A patch of beta strand and loop on the heat shock protein Hsp15, from Rhodobacterales, poses a problem of mixed chemistry. Valine, leucine and proline offer nonpolar surface, but threonines and positively charged arginines lie among them, and a binder has to accommodate both kinds of side chain. The binder here is a nanobody. Every structure and outcome below is a computational prediction, and none comes from an assay.

Target sequence: MARRAKKGGGTAAPNQNGSPDEDTDSPDSCRIDKWLFYTRFFKTRSLATEMITKGRLRINGQRQPKPGHAVRPGDTLTFPMAKETRVIRVGSIATRRGPAAEAQSHYTDLAPPPDATLSPLE

Starting nanobody: QVQLQESGGGLVQPGGSLRLSCAASGDISRFFLDGWYRQSPGKQRELVATIFSSGRTAHVYSVKGRFTISRENAKNAWYLQMNSLKPEDTGVYYCHAMDRDLDGSWGQGTQVTVSS

A model of the two together, with the target as the first chain:
Amino acid sequence: MARRAKKGGGTAAPNQNGSPDEDTDSPDSCRIDKWLFYTRFFKTRSLATEMITKGRLRINGQRQPKPGHAVRPGDTLTFPMAKETRVIRVGSIATRRGPAAEAQSHYTDLAPPPDATLSPLE
Amino acid sequence: QVQLQESGGGLVQPGGSLRLSCAASGDISRFFLDGWYRQSPGKQRELVATIFSSGRTAHVYSVKGRFTISRENAKNAWYLQMNSLKPEDTGVYYCHAMDRDLDGSWGQGTQVTVSS
């Protein structure tokens, strides 16, 4: 068994860096800022992070300012975009930023834009 | 400040019906959306149905066709008609309202129990 030399140096300076929340992705969760980027709601992860830290995101009706918060299938997201508020139900966890059709397969838009996805019943 | 109060919960057999009501203490025309959430034991609170200020509605798939959300602006209230209830519908149901600034108000919750 290889032993680490950690026991020999009780004088190591503590490192209090504000490390980013690096969650390990799994089939049933990932960081909400990654998910919003992967599903093409935001052009960059940093734009998603900024919206979240400004307190504009609701998950299941509750404000969530932590961009590293885990999102799961079944969560409902409410957040502003340029001209409209989006209401999105998470269907699955995206593992990459793929093409638009792949991105859309990961969610249901509960409040679609009026002109892009009009139902005959509207 | 607008207060929300739920009523209409209770114990019902599978296949039964309940009608939940949410009464607001003030004018609901300021809300961008009104809705119902539920929380089952050991799970997170989840959306069940929402009605937008336009009158448009949305329901999650598991309740579509069984539950109907509606609103009466003159009574400052909205409702959830729940038909064909299943044991998996058991939980605490919360009414929720959100204004255009995404500031939300919650009711206290009403228990719905569907037991065979």

Residues are numbered sequentially along each chain, without an antibody numbering scheme. At the start, the nanobody's Phe32, in the CDR1 loop, rests on the target's Thr85. Its CDR2 residues Phe52, Arg56 and Ala58 cover the target's Val87 and Leu110 to Pro112. Its CDR3 residues Met98 and Leu102 meet the target's Arg58, and framework residues extend the interface. Each trial mutates the best nanobody so far, called the template. Mutations come in pairs, so one alone can seldom be credited or blamed.

Trial 1 changes phenylalanine 32 to tyrosine and alanine 58 to serine, and ranks worse than the template. The original side chains lie against the target's Thr85 and Leu110, respectively. Each mutation adds a hydroxyl, which may be costly to bury, but the variant cannot be placed reliably enough to tell.

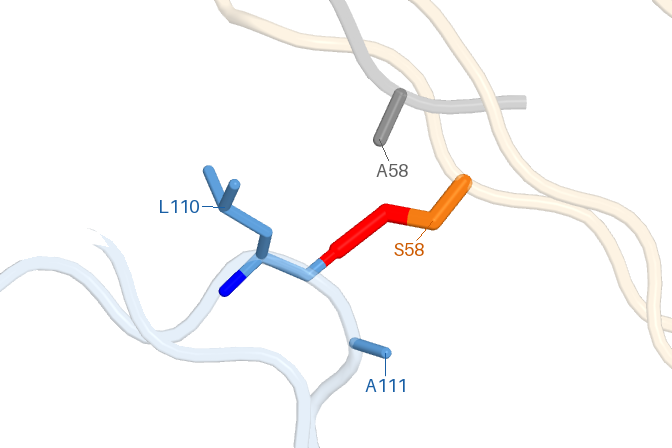
Alanine 58 to serine near the target's Leu110 and Ala111, with the old side chain gray, the new one orange and target residues blue. Each close-up shows one of several predicted models, with close polar atoms joined by dashes; only those that persist from model to model count as bonds in the text.

Trial 2, aspartate 101 to glutamate with aspartate 103 to glutamine, scores below the template. Both CDR3 aspartates only graze the target's Arg58. Removing a negative charge near an arginine could matter, though the new contacts are too uncertain to confirm it.

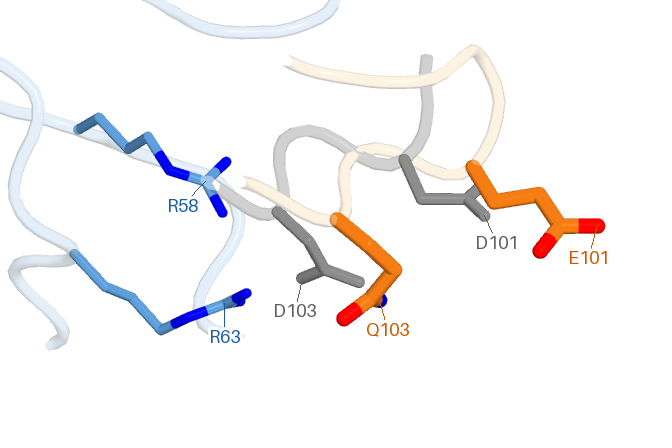
Aspartate 103 to glutamine and aspartate 101 to glutamate, with the target's Arg58 and Arg63.

With arginine 56 to lysine and aspartate 103 to isoleucine in trial 3, predicted affinity falls sharply. The nanobody's Arg56 lies on the target's Pro112, and lysine keeps the charge without the flat guanidinium group. Isoleucine removes an acid near the target's Arg58. No dependable arrangement of the complex emerges.

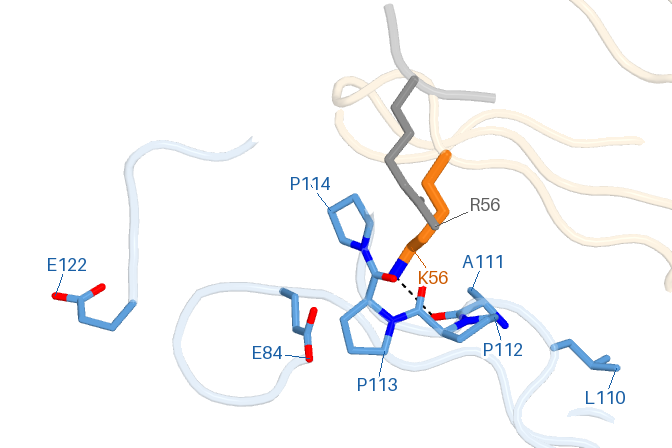
Arginine 56 to lysine, with the target's Glu84 and Leu110 to Pro114.

Trial 4 pairs phenylalanine 52 to isoleucine with histidine 96 to lysine and ranks far worse. In the template, Phe52 spans the target's Val87 and Ala111, while His96 just brushes its Gly61. The variant's position is unresolved, but a branched aliphatic chain may cover this patch less well than a flat ring.

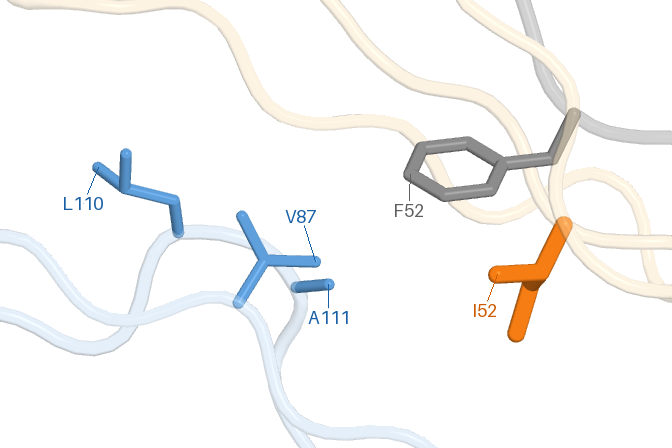
Phenylalanine 52 to isoleucine beside the target's Val87, Leu110 and Ala111.

In trial 5, phenylalanine 52 to glycine and leucine 102 to isoleucine send computed binding far down. Glycine removes the ring altogether. Leu102 touches the target's Pro80 and hydrogen bonds through its backbone to the target's Arg58, and isoleucine's branch next to the backbone could disturb that geometry. The model offers no trustworthy new contacts.

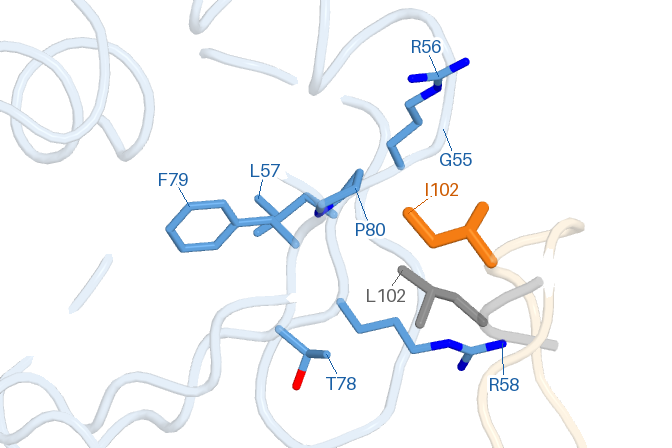
Leucine 102 to isoleucine, with the target's Arg58, Thr78 and Pro80.

Phenylalanine 32 to leucine and leucine 102 to valine make up trial 6, which scores far below the template. Both side chains stay hydrophobic but shrink, perhaps leaving gaps at the target's Thr85 and Pro80. Where this variant sits is unclear.

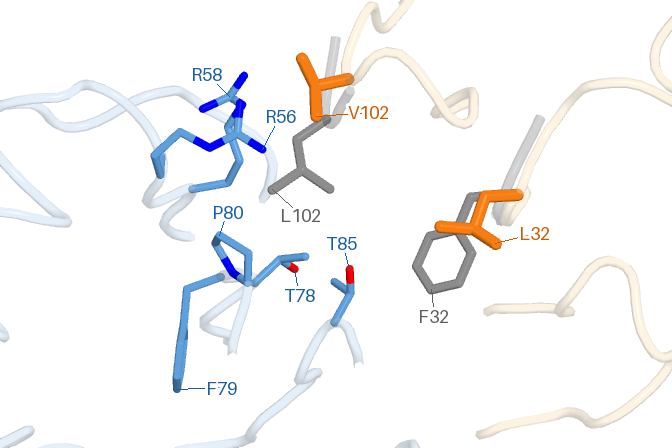
Leucine 102 to valine and phenylalanine 32 to leucine, laid onto the earlier pose near the target's Arg58, Pro80 and Thr85.

Trial 7 takes phenylalanine 32 to histidine and aspartate 101 to phenylalanine, and ranks about level with the template, which is retained. His32 hydrogen bonds to the target's Thr85, while Phe101 finds no lasting partner. The nanobody's Arg56 gains a salt bridge to the target's Glu84 and its Ala58 reaches the target's Ala111, but Phe52 loses the target's Val87. Gains and losses may simply cancel.

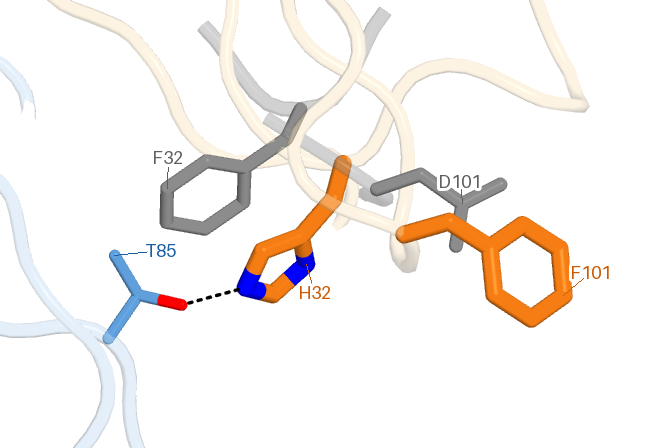
Phenylalanine 32 to histidine and aspartate 101 to phenylalanine, with the target's Thr85.

For trial 8, leucine 33 to arginine and phenylalanine 52 to tyrosine, predicted affinity falls steeply. Leu33 skims the target's Val87 and Phe52 rests against it, so the mutations bring a charge and a hydroxyl toward a nonpolar residue. That mismatch is a plausible cause, although the modelled complex is unreliable.

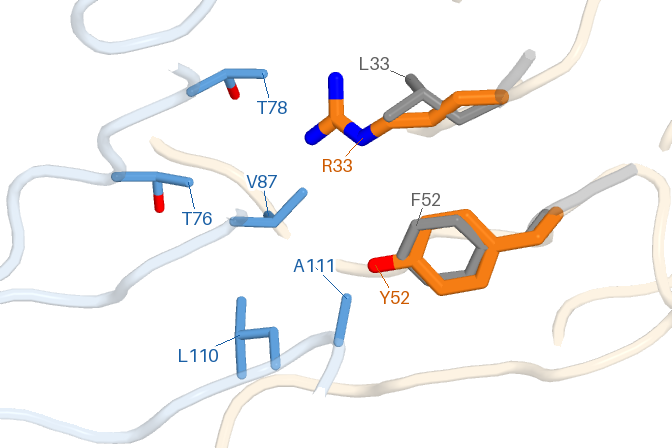
Phenylalanine 52 to tyrosine and leucine 33 to arginine, laid onto the earlier pose near the target's Val87, Leu110 and Ala111.

Trial 9 changes arginine 56 to histidine and methionine 98 to leucine, and ranks better. His56 keeps the contact with the target's Pro112, and aromatic rings often stack well on proline. Leu98 stays against the target's Arg58, whose stem is nonpolar, but gives up its Thr78. The nanobody's Leu102 also gains the target's Thr85. Both mutations enter the template.

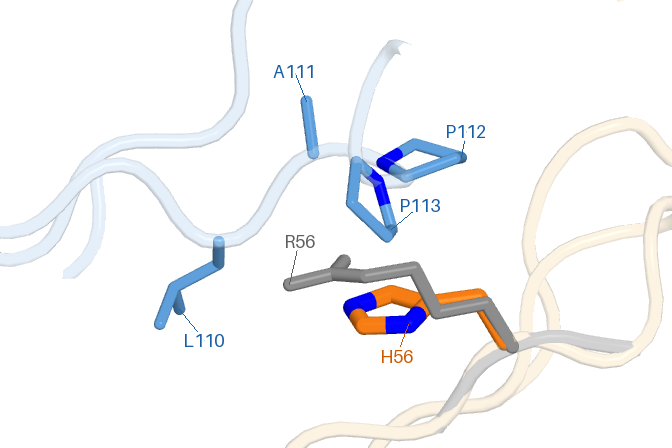
Arginine 56 to histidine by the target's Leu110 to Pro113, with the old binder laid onto the new pose.

Alanine 58 to tryptophan and aspartate 103 to glutamate follow in trial 10, and computed binding goes up. Alanine reaches only the target's Leu110, whereas the broad indole also lies against its Arg89, a natural partner for an aromatic face. Glu103 keeps the salt bridge that the template's Asp103 makes with the target's Arg63. The nanobody's Phe32 gains the target's Val87, while its Tyr37 loses contact with Gly61. The added surface is a likely contributor, and both mutations are carried forward.

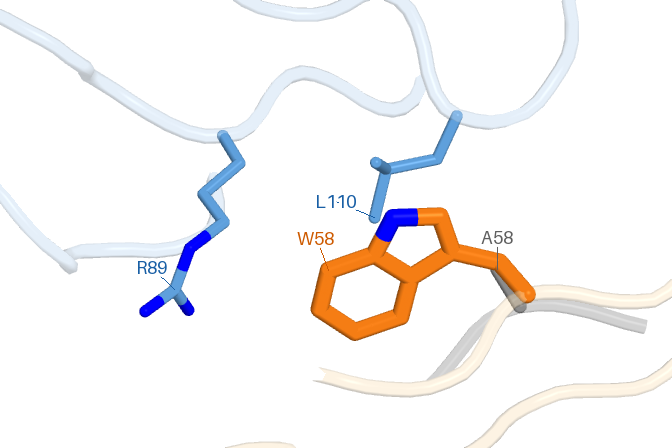
Alanine 58 to tryptophan, with the target's Arg89 and Leu110.

Trial 11, phenylalanine 52 to leucine with tryptophan 58 to glutamine, scores far below this template. The two rings together cover the target's Val87, Arg89, Leu110 and Ala111. Smaller side chains presumably leave some of that surface bare, and the prediction settles on no clear complex.

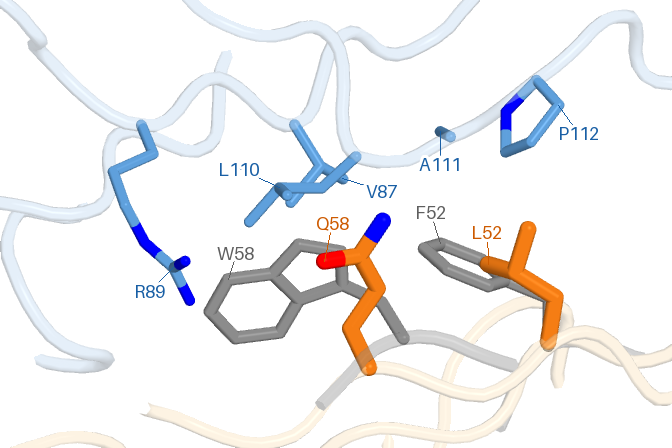
Phenylalanine 52 to leucine and tryptophan 58 to glutamine, with the target's Val87, Arg89, Leu110 and Ala111.

Trial 12 combines phenylalanine 52 to tyrosine with histidine 56 to threonine and ranks much worse. In this template, His56 both touches the target's Pro112 and hydrogen bonds to the backbone of its Leu110. Threonine may be too short for that, and tyrosine again brings a hydroxyl to a nonpolar patch. The new contacts remain uncertain.

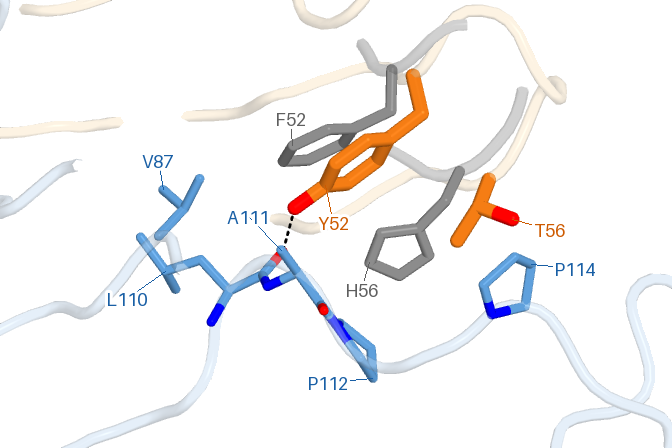
Phenylalanine 52 to tyrosine and histidine 56 to threonine near the target's Val87 and Leu110 to Pro112.

Predicted affinity falls a long way in trial 13, with phenylalanine 52 to valine and leucine 102 to valine. Leu102 here touches the target's Pro80 and Thr85, and its backbone bonds to the target's Arg58 and Arg63. Shortening it along with Phe52 probably loosens both CDR3 and CDR2, though no credible placement shows how.

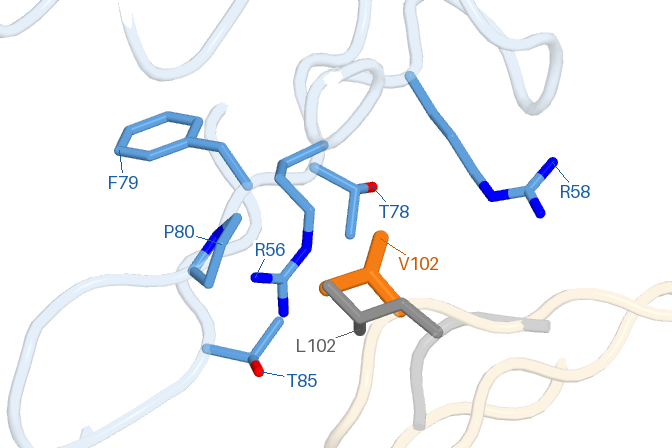
Leucine 102 to valine among the target's Arg58, Pro80 and Thr85.

Trial 14 mutates leucine 98 to glutamate and glycine 104 to glutamate, and computed binding goes down sharply. Leu98 sits against the target's Arg58 and Thr78, and Gly104 is at the fringe of that arginine. Acids might seem ideal here, but a carboxylate is costly to bury unless it pairs precisely, and glycine may give the loop needed flexibility. The variant's contacts cannot be read with confidence.

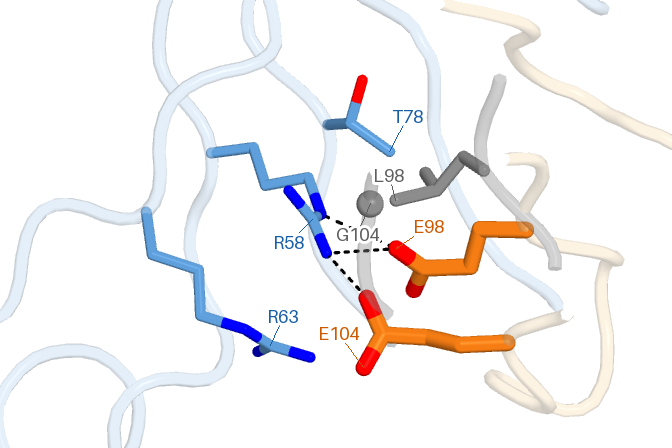
Leucine 98 to glutamate and glycine 104 to glutamate, with the target's Arg58, Arg63 and Thr78.

Trial 15, arginine 30 to serine with serine 53 to glycine, scores above the template. Neither position, in CDR1 and CDR2, holds a steady contact before or after. Elsewhere, the nanobody's Tyr37 gains a hydrogen bond to the backbone of the target's Gly61, and Leu102 loses its bond to the target's Arg63. The contacts do not really explain the gain, which may be indirect. This variant becomes the template.

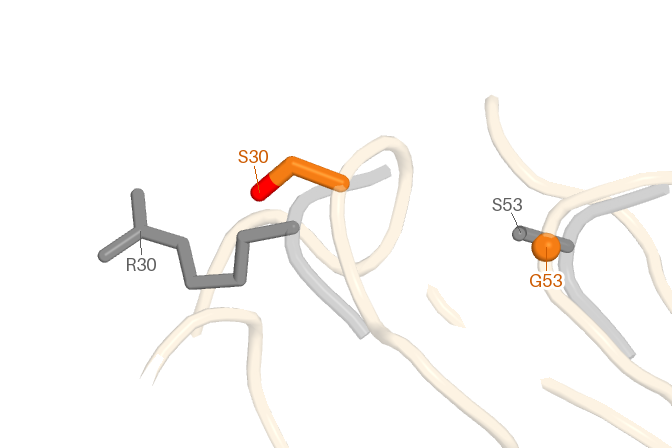
Arginine 30 to serine and serine 53 to glycine, with no target residue close enough to draw.

In trial 16, tryptophan 58 to alanine and leucine 98 to methionine restore two starting residues, and the variant ranks worse. Ala58 keeps the target's Leu110 but loses its Arg89. Met98 adds the target's Thr78 to its contact with Arg58, and Leu102 regains the target's Pro80, yet these do not compensate. This fits a useful role for the indole without isolating it.

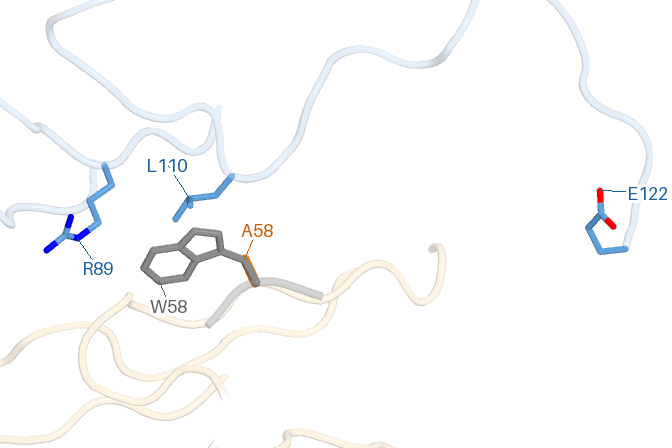
Tryptophan 58 to alanine, with the target's Arg89 and Leu110.

Histidine 56 to arginine and leucine 98 to arginine, in trial 17, score far below the template. They replace residues touching the target's Pro112 and Arg58, and the resulting complex is poorly defined. The starting nanobody tolerates arginine at 56, so suspicion falls more on Arg98, which would face a like charge.

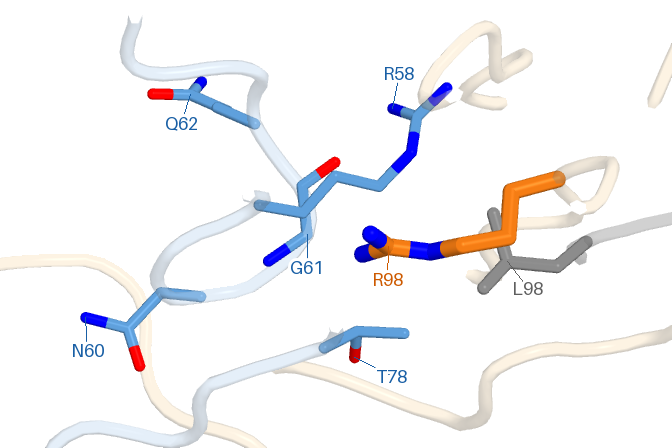
Leucine 98 to arginine, laid onto the earlier pose near the target's Arg58 and Thr78.

Trial 18 changes histidine 56 to valine and leucine 102 to aspartate, and predicted affinity falls heavily. Val56 still touches the target's Pro112. Asp102 forms a salt bridge with the target's Arg56, but leucine's backbone bond to the target's Arg58 and its contact with Thr85 disappear, as does the nanobody's Tyr37 hydrogen bond. A new ion pair apparently does not repay those losses.

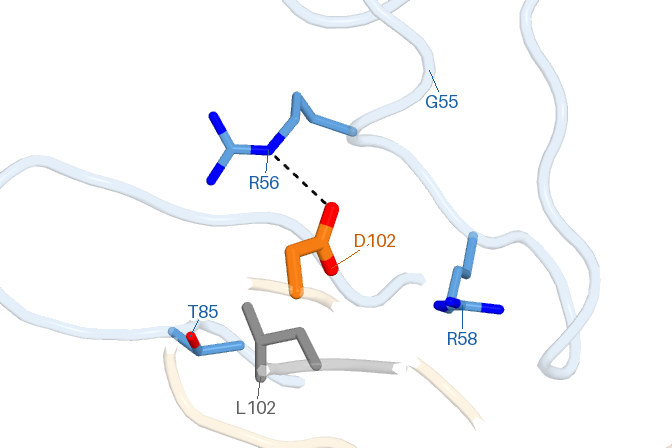
Leucine 102 to aspartate, with the target's Arg56, Arg58 and Thr85.

With phenylalanine 32 to tyrosine and leucine 102 to valine, trial 19 ranks far worse. Tyr32 stays on the target's Thr85 and hydrogen bonds to its backbone, but loses its Val87. Val102 keeps the backbone bond and touches the target's Arg58 and Pro80 instead of Thr85. The whole nanobody shifts: its Tyr37 loses the bond to Gly61, and its Leu47 and Trp58 part from the target's Thr76 and Arg89. Local gains seem to come at the expense of the wider fit.

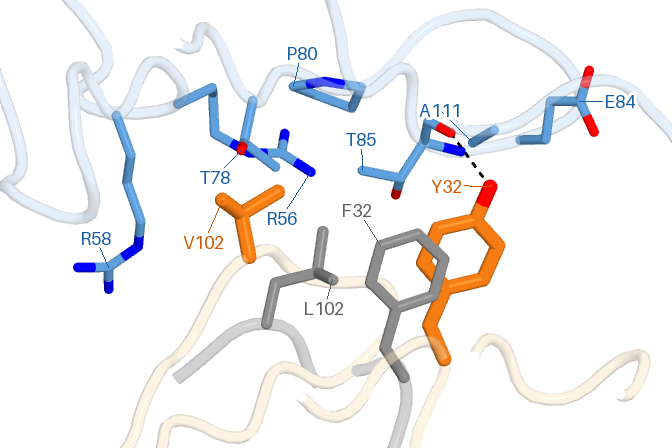
Leucine 102 to valine and phenylalanine 32 to tyrosine, with the target's Arg58, Pro80 and Thr85.

The best design overall comes from trial 15 and carries Ser30, Gly53, His56, Trp58, Leu98 and Glu103. It ranks far better than the start, and its interface is predicted with confidence.

Final nanobody: QVQLQESGGGLVQPGGSLRLSCAASGDISSFFLDGWYRQSPGKQRELVATIFGSGHTWHVYSVKGRFTISRENAKNAWYLQMNSLKPEDTGVYYCHALDRDLEGSWGQGTQVTVSS

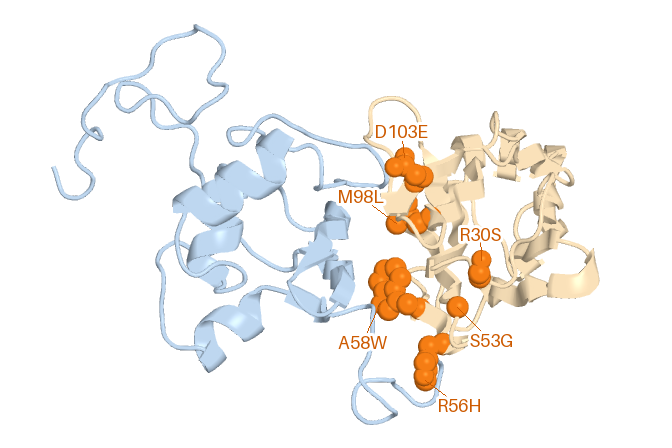
The final complex, with the target pale blue, the binder pale orange and side chains that differ from the start as orange spheres.

For this target, the predictions favor rings over the nonpolar surface: the nanobody's Phe52 on Val87, Leu110 and Ala111, its Trp58 on Arg89 and Leu110, its His56 on Pro112, and its Phe32 on Thr85 and Val87, although a variant with His32 ranks about level. Around the target's Arg58, they favor leucines at binder positions 98 and 102, the latter also supplying a backbone hydrogen bond, with an acid at 103 to pair with the target's Arg63. The framework completes the fit, with Tyr37 and Trp106 at the target's Asn60–Gly61 loop and Leu47 on its Thr76.

With the caution that every mutation is tested in a pair, the predictions argue against replacing Phe52, even with tyrosine, against tyrosine or leucine at 32, against beta-branched or acidic residues at 102, and against either charge at 98. Near these arginines, they favor a close fit over simply adding opposite charge.